Designing a minibinder against a bacterial pentapeptide repeat-containing protein

The target is a bacterial pentapeptide repeat-containing protein: MNEVYLSDQNYNQLNFVQSPLQIGEYENCTFQNCNFEYVNFSQFKFTECEFTGCNLSMAKLAGTAFRDVIFKDCKMFGMHFDDCNEFGLSFSFDGCSLNNSVFYKTMIKRTLFKNCKLIEVDFAECNLSNSVFLNCDFSGATFEKTNLEKTDFRTSFNYIINPESNALKKAKFSLSEIHGLLRRFDIEIDKNS

The starting binder is: GAEERLRRIARLLEEADPEERQDFLASLAAVMSDGDDELIDIVIAYFEFRVKIRQREERRENQ

The two are predicted to dock like this:
Amino acid sequence: MNEVYLSDQNYNQLNFVQSPLQIGEYENCTFQNCNFEYVNFSQFKFTECEFTGCNLSMAKLAGTAFRDVIFKDCKMFGMHFDDCNEFGLSFSFDGCSLNNSVFYKTMIKRTLFKNCKLIEVDFAECNLSNSVFLNCDFSGATFEKTNLEKTDFRTSFNYIINPESNALKKAKFSLSEIHGLLRRFDIEIDKNS
Amino acid sequence: GAEERLRRIARLLEEADPEERQDFLASLAAVMSDGDDELIDIVIAYFEFRVKIRQREERRENQ
Repeated sequence: MNEVYLSDQNYNQLNFVQSPLQIGEYENCTFQNCNFEYVNFSQFKFTECEFTGCNLSMAKLAGTAFRDVIFKDCKMFGMHFDDCNEFGLSFSFDGCSLNNSVFYKTMIKRTLFKNCKLIEVDFAECNLSNSVFLNCDFSGATFEKTNLEKTDFRTSFNYIINPESNALKKAKFSLSEIHGLLRRFDIEIDKNS
Repeated sequence: GAEERLRRIARLLEEADPEERQDFLASLAAVMSDGDDELIDIVIAYFEFRVKIRQREERRENQ
């Protein structure tokens, strides 16, 4: 199948598992309520695209380029963003479920995650400096040797982050959730004193 | 700087629909408490892009 260059296209309520999207470069395209579960996005390039209400779970991302892409209200379980083309990797997530996805060693500074479920997500060795996490659930997420300098966690919850193994200079946390930095000490904290 | 940031915010508020405006203001308030300009710029850029996409879709629907 020959590679395509397509721009300004809208795809709505399509099932790309049965009829695969043609490999190529997509610019200023929107994908609304589409099924991409288990699809192979290897070597695709998406620039200034939006995925809204899509199921992208388990999509393969080997060499996939994302440049200024928005994912909104998407189901994105088990996605390996660590396999993406690293050059110019940039995206935002709004209302997405990213459970069991991997960002290991990715360079995703200044990234917005808003209203996301980040259950069991691997952020180890990631550069997240200056990123914003608005109202995100980090249950089971991994932070190890992660650059979190100036990253904002103030409205997010359920994180467990070891201060000794992560870069936290000027990172922002709420008082109500600060216990996530103390979990390794197995202490009891009285919320009603 | 600060003057350019204010112009971006004003333009965004004029072009956003009511739901986008409310969501933007809530998101902005969440990051503004200590004046960290870089985080504010991230929120502004995201909503600028969201509004641009909606306006493009509205033009297409009106053709």

All structures and changes in binding described here are computed predictions, unconfirmed by experiment.

What happens when the starting binder, the first baseline, receives D23Y and R50N? Its Asp23, in helix 2, forms a salt bridge with target Lys114, and its Arg50, in helix 3, forms one with target Asp94. Each also lies near the other's like-charged partner.

Prediction: The mutant is a much poorer predicted binder and cannot be placed reliably on the target. Losing the complementary charges is a plausible cause, though the replacements cannot be judged separately. The baseline stays.

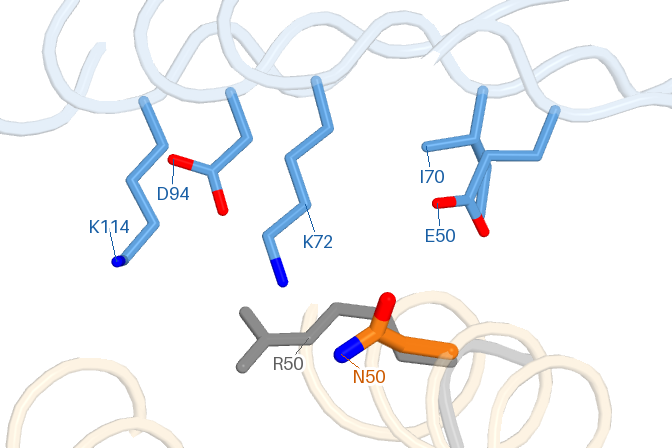
R50N is shown near target Lys72, Asp94 and Lys114, with the old side chain gray, the new one orange and target residues blue. These views use one predicted model apiece and draw its polar contacts as dashes; the text goes by what most predictions agree on, which may be fewer bonds.

How does A45R fare? Binder Ala45, in helix 3, has no consistent contact with the target.

Prediction: This is a much better predicted binder, and it becomes the baseline. Arg45 only grazes target Arg110, which does not explain so large a gain.

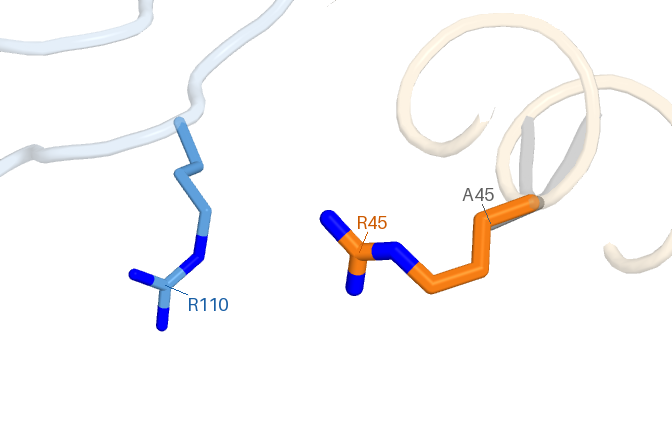
A45R is shown with target Arg110.

What follows from I42V and R56S, both in helix 3? Binder Ile42 rests against target Arg110 and Val132, while binder Arg56 lies against target Asn28 and hydrogen-bonds to it.

Prediction: The pair makes a better predicted binder, and both replacements are carried forward. Val42 keeps the old contacts and adds target Leu112, Ser56 retains the hydrogen bond, and binder Glu57 now meets target Asn10. Smaller side chains may let the helix settle more snugly, but either replacement could be responsible.

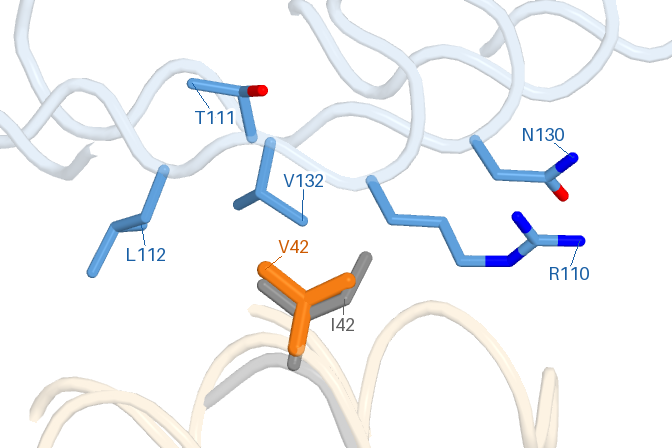
I42V is shown with target Arg110, Leu112 and Val132.

What if V42N is combined with Y46W? Binder Val42 touches target Arg110, Leu112 and Val132. One turn along the helix, Tyr46 sits against target Ile70, Ser92, Asp94 and Leu112 and hydrogen-bonds to Asp94.

Prediction: A much poorer predicted binder results, with no dependable bound arrangement, so neither replacement is kept. Asparagine is polar where valine met nonpolar surface, and tryptophan is bulkier than tyrosine and lacks its hydroxyl. Either might upset the fit.

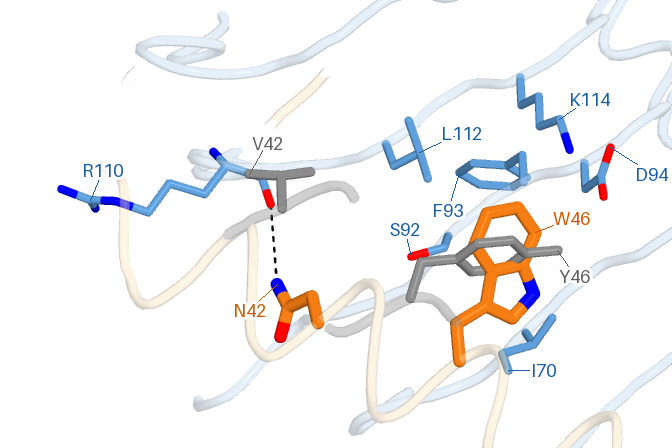
Y46W and V42N are shown with target Ile70, Asp94, Arg110 and Leu112.

Do S33Y and I53K change anything? Binder Ser33, in the loop between helices 2 and 3, hydrogen-bonds to target Arg154, and binder Ile53, in helix 3, leans on target Glu50.

Prediction: The mutant is about as good a predicted binder as the baseline, which is retained. Tyr33 only brushes Arg154. Lys53 contacts target Glu48 and Glu50 and hydrogen-bonds to target Asn28 and the Glu48 backbone. Binder Arg60 gains contact with target Asn10, but binder Ser56 loses its bond to Asn28, and binder Glu57 lets go of target Asn10 and Thr30. Gains and losses may cancel.

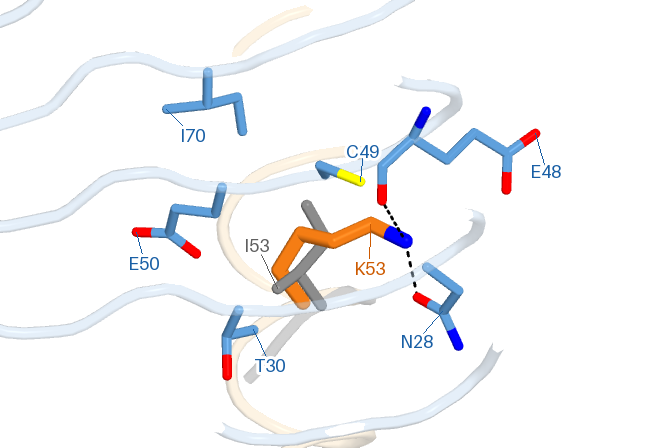
I53K is shown with target Asn28, Glu48 and Glu50.

What does L39K do on its own? Binder Leu39, early in helix 3, nestles among target Asn130, Val132, Asp152 and Lys172.

Prediction: It gives a much poorer predicted binder and is dropped. Lys39 still touches Val132 and Asp152 and hydrogen-bonds to the backbone of target Lys150, but loses Asn130 and Lys172. New contacts from binder Asp34 to Lys172 and from binder Arg45 to the target Arg110 backbone do not compensate. The site probably favors a nonpolar side chain over a positive charge near the target's lysines.

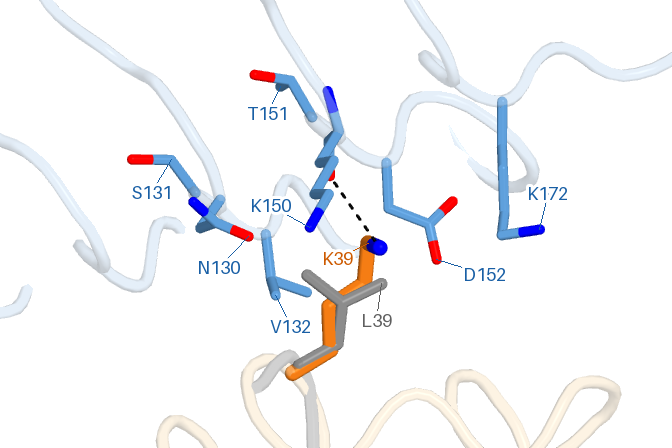
L39K is shown with target Val132, Lys150, Asp152 and Lys172.

How does a mutant with A30E and E57N compare? Binder Ala30, in helix 2, lightly touches target Leu134, Asp152 and Arg154. Binder Glu57, in helix 3, lies against target Asn10 and Thr30 and hydrogen-bonds to target Thr30 and Gln32.

Prediction: It is a poorer predicted binder, so the baseline stands. Glu30 reaches target Thr155, and Asn57 is left with a hydrogen bond to Asn10. The cost could come from shorter reach at position 57 or from added negative charge near Asp152.

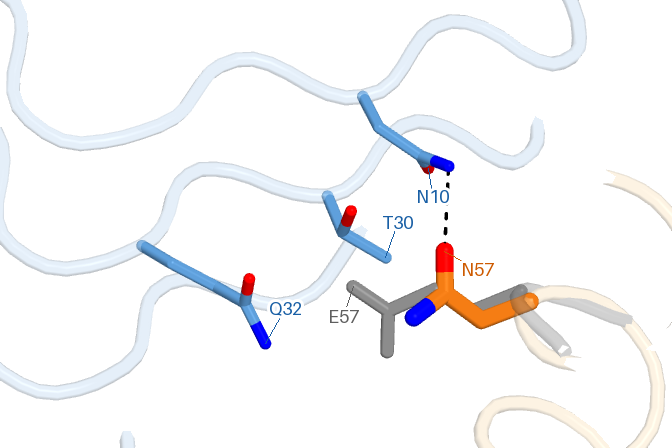
E57N is shown with target Asn10, Thr30 and Gln32.

What is the effect of D23F alone? Binder Asp23 pairs with target Lys114 but also sits close to the like charge of target Asp94.

Prediction: The mutant is a much poorer predicted binder, its position on the target is uncertain, and it is set aside. The salt bridge seems to outweigh any repulsion from Asp94, and a nonpolar ring probably suits this charged patch badly.

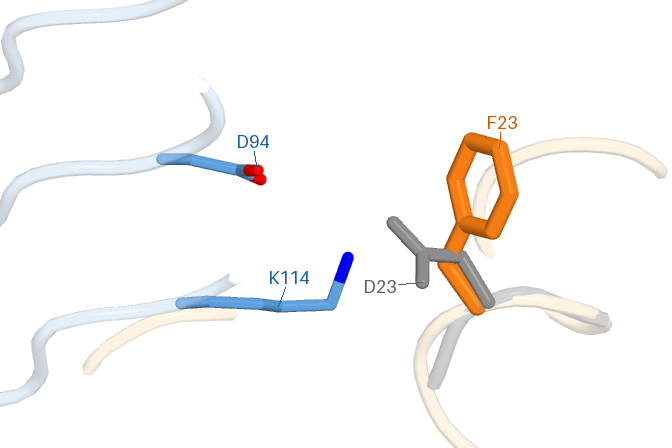
D23F is shown with target Asp94 and Lys114.

Where do S33E and E57R lead? Binder Ser33 hydrogen-bonds to target Arg154, while binder Glu57 touches target Asn10 and Thr30 and hydrogen-bonds to target Thr30 and Gln32.

Prediction: They yield a better predicted binder, and both enter the baseline. Glu33 forms a salt bridge and a backbone hydrogen bond with Arg154. Arg57 lies along Asn10 and Thr30 without the former hydrogen bonds. The new charge pair is an appealing explanation, although neither replacement is tested alone.

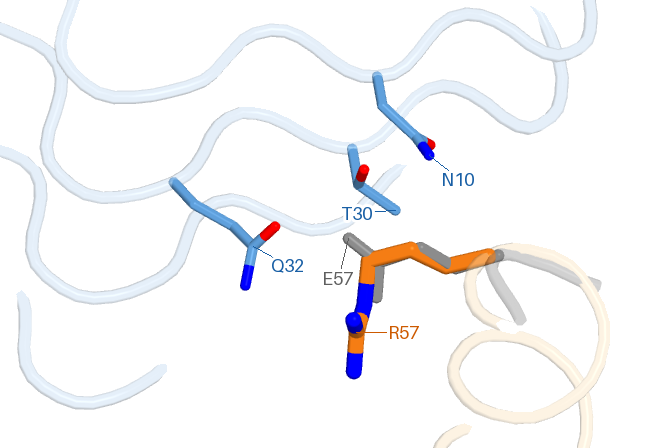
E57R is shown with target Asn10, Thr30 and Gln32.

What about Y46N with R60E? Binder Tyr46 covers target Ile70, Ser92 and Leu112 and hydrogen-bonds to target Asp94. Binder Arg60, late in helix 3, touches target Asp8 and hydrogen-bonds to its backbone and to target Asn10.

Prediction: This mutant is a much poorer predicted binder, with no trustworthy model of the complex, and is discarded. Asparagine is probably too small to stand in for the ring, and glutamate may be repelled by Asp8. Their shares of the loss are unknown.

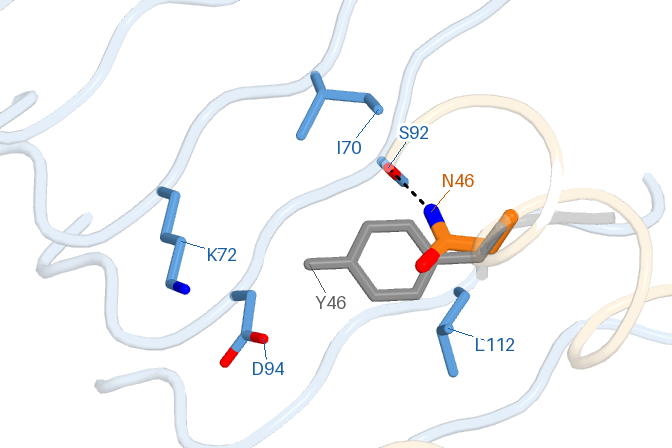
Y46N is shown with target Ile70, Ser92, Asp94 and Leu112.

How do I53L and R60K affect the design? Binder Ile53 rests on target Glu50, and binder Arg60 engages target Asp8 and Asn10.

Prediction: Together they make a poorer predicted binder, and the baseline holds. Leu53 only skims Glu50 and its neighbors, while Lys60 keeps the Asp8 contacts but loses the hydrogen bond to Asn10. Side-chain shape may matter here even when charge and hydrophobicity are preserved.

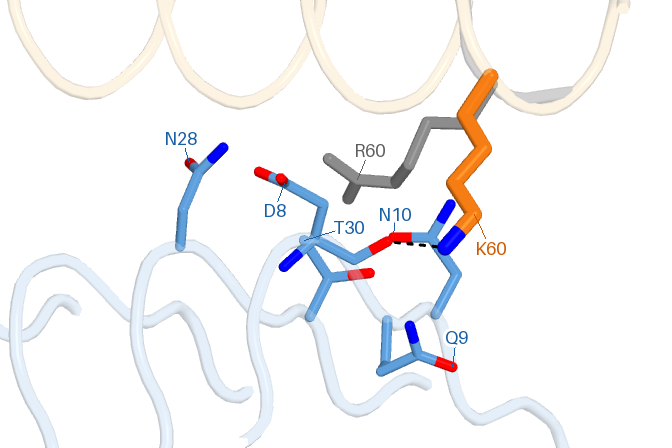
R60K is shown with target Asp8 and Asn10.

What comes of V31Q? Binder Val31, in helix 2, makes only glancing contact with target Val132, Leu134, Asp152 and Arg154.

Prediction: The result is a much poorer predicted binder and is not kept. Gln31 presses on Val132 and hydrogen-bonds to Asp152, and binder Asp36 gains a salt bridge with target Lys172. These contacts do not explain the loss, though burying a polar amide beside nonpolar residues may be costly.

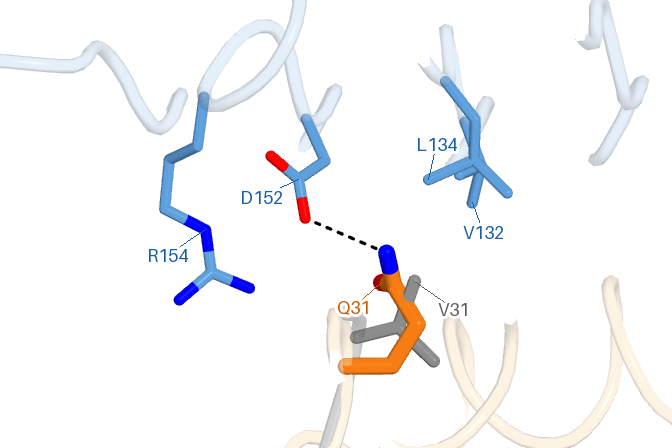
V31Q is shown with target Val132, Leu134, Asp152 and Arg154.

How does the binder respond to D23H? Its Asp23 still bridges to target Lys114, with target Asp94 nearby.

Prediction: Histidine makes it a poorer predicted binder, so aspartate stays. His23 hardly reaches Lys114, while binder Arg50 gains contact with target Lys72. The lost salt bridge is again the likely cause, and histidine's polarity may make it less disruptive than phenylalanine.

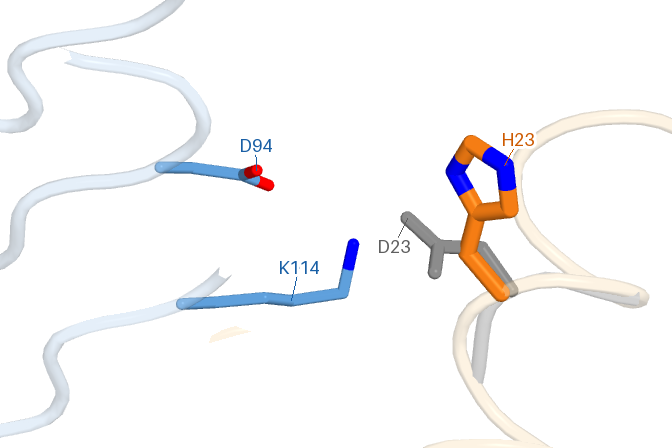
D23H is shown with target Asp94 and Lys114.

What happens when F49R accompanies R60K? Binder Phe49, in helix 3, lies across target Glu48, Asp68 and Ile70, and binder Arg60 contacts target Asp8 and Asn10.

Prediction: The mutant is a poorer predicted binder, leaving the baseline unchanged. Arg49 keeps Glu48 and Asp68 and hydrogen-bonds to the Asp68 backbone but loses Ile70, and Lys60 again loses Asn10. Binder Arg50 gains target Lys72, while binder Lys52, Ser56 and Arg57 lose their links to target Glu48, Asn28 and Thr30, respectively. A ring against Ile70 may be worth more than a complementary charge, although R60K could also account for the decline.

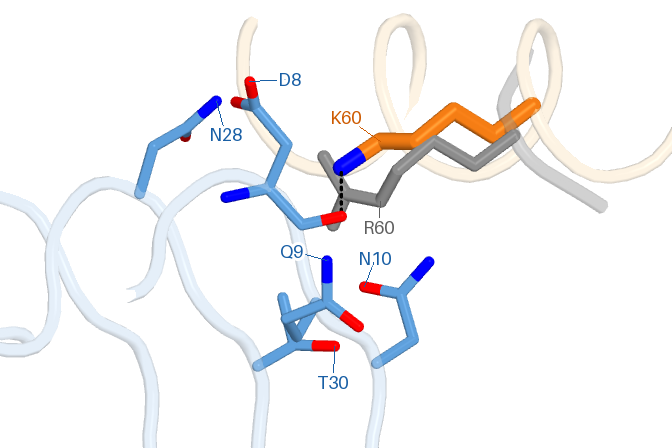
R60K is shown with target Asp8, Asn10, Asn28 and Thr30.

What do L39W and R50E do together? Binder Leu39 sits among target Asn130, Val132, Asp152 and Lys172. Binder Arg50 pairs with target Asp94, close to the like charges of target Lys72 and Lys114.

Prediction: They produce a poorer predicted binder, and neither is adopted. Trp39 loses Asn130 but adds target Lys150 and Thr151, hydrogen-bonding to the Lys150 backbone, and binder Asp36 also pairs with that lysine. Glu50 bridges to Lys72 but lies near target Glu50 and Asp94. Repulsion from these acids, or the bulk of tryptophan, may outweigh the gains.

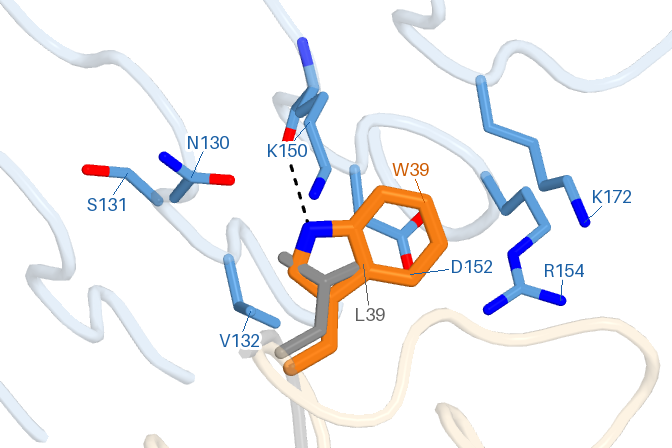
L39W is shown with target Val132, Lys150, Asp152 and Lys172.

The best design in the series, a much better predicted binder than the start, carries S33E, I42V, A45R, R56S and E57R: GAEERLRRIARLLEEADPEERQDFLASLAAVMEDGDDELIDVVIRYFEFRVKIRQSRERRENQ

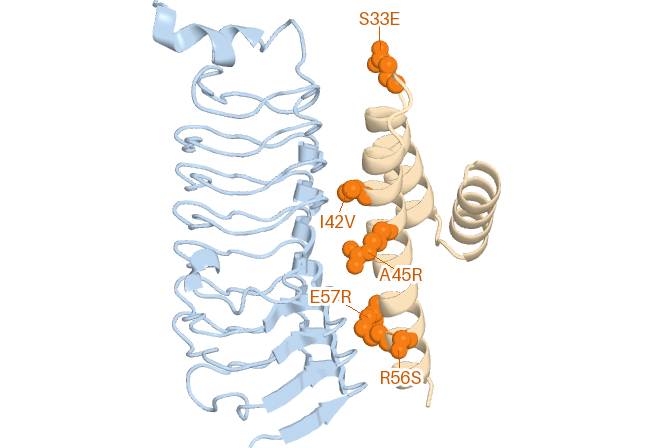
The final complex is shown with the target pale blue, the binder pale orange and side chains that differ from the start as orange spheres.

The predictions favor an interface carried mainly by binder helix 3, with nonpolar or aromatic side chains against the target's strands: Leu39 and Val42 at target Val132, Tyr46 at target Ile70, Asp94 and Leu112, and Phe49 at target Ile70. Of these, only position 39 is tested alone. Binder position 31 favors valine over glutamine despite its light contacts.

Around this core, the predictions favor complementary charges. Arginine at binder position 45 is the clearest single gain, and in the final model it pairs with target Asp68, a possible reason that is not evident when it first appears. Binder Asp23 suits target Lys114. With less direct support, binder Glu33 suits target Arg154, binder Arg50 suits target Asp94, and binder Arg60 suits target Asp8 and Asn10.

The predictions argue against rings at binder position 23, glutamine at 31 and lysine at 39, and, from paired replacements only, against giving up Tyr46 or Phe49. They also show that a new hydrogen bond or salt bridge does not by itself make a better predicted binder.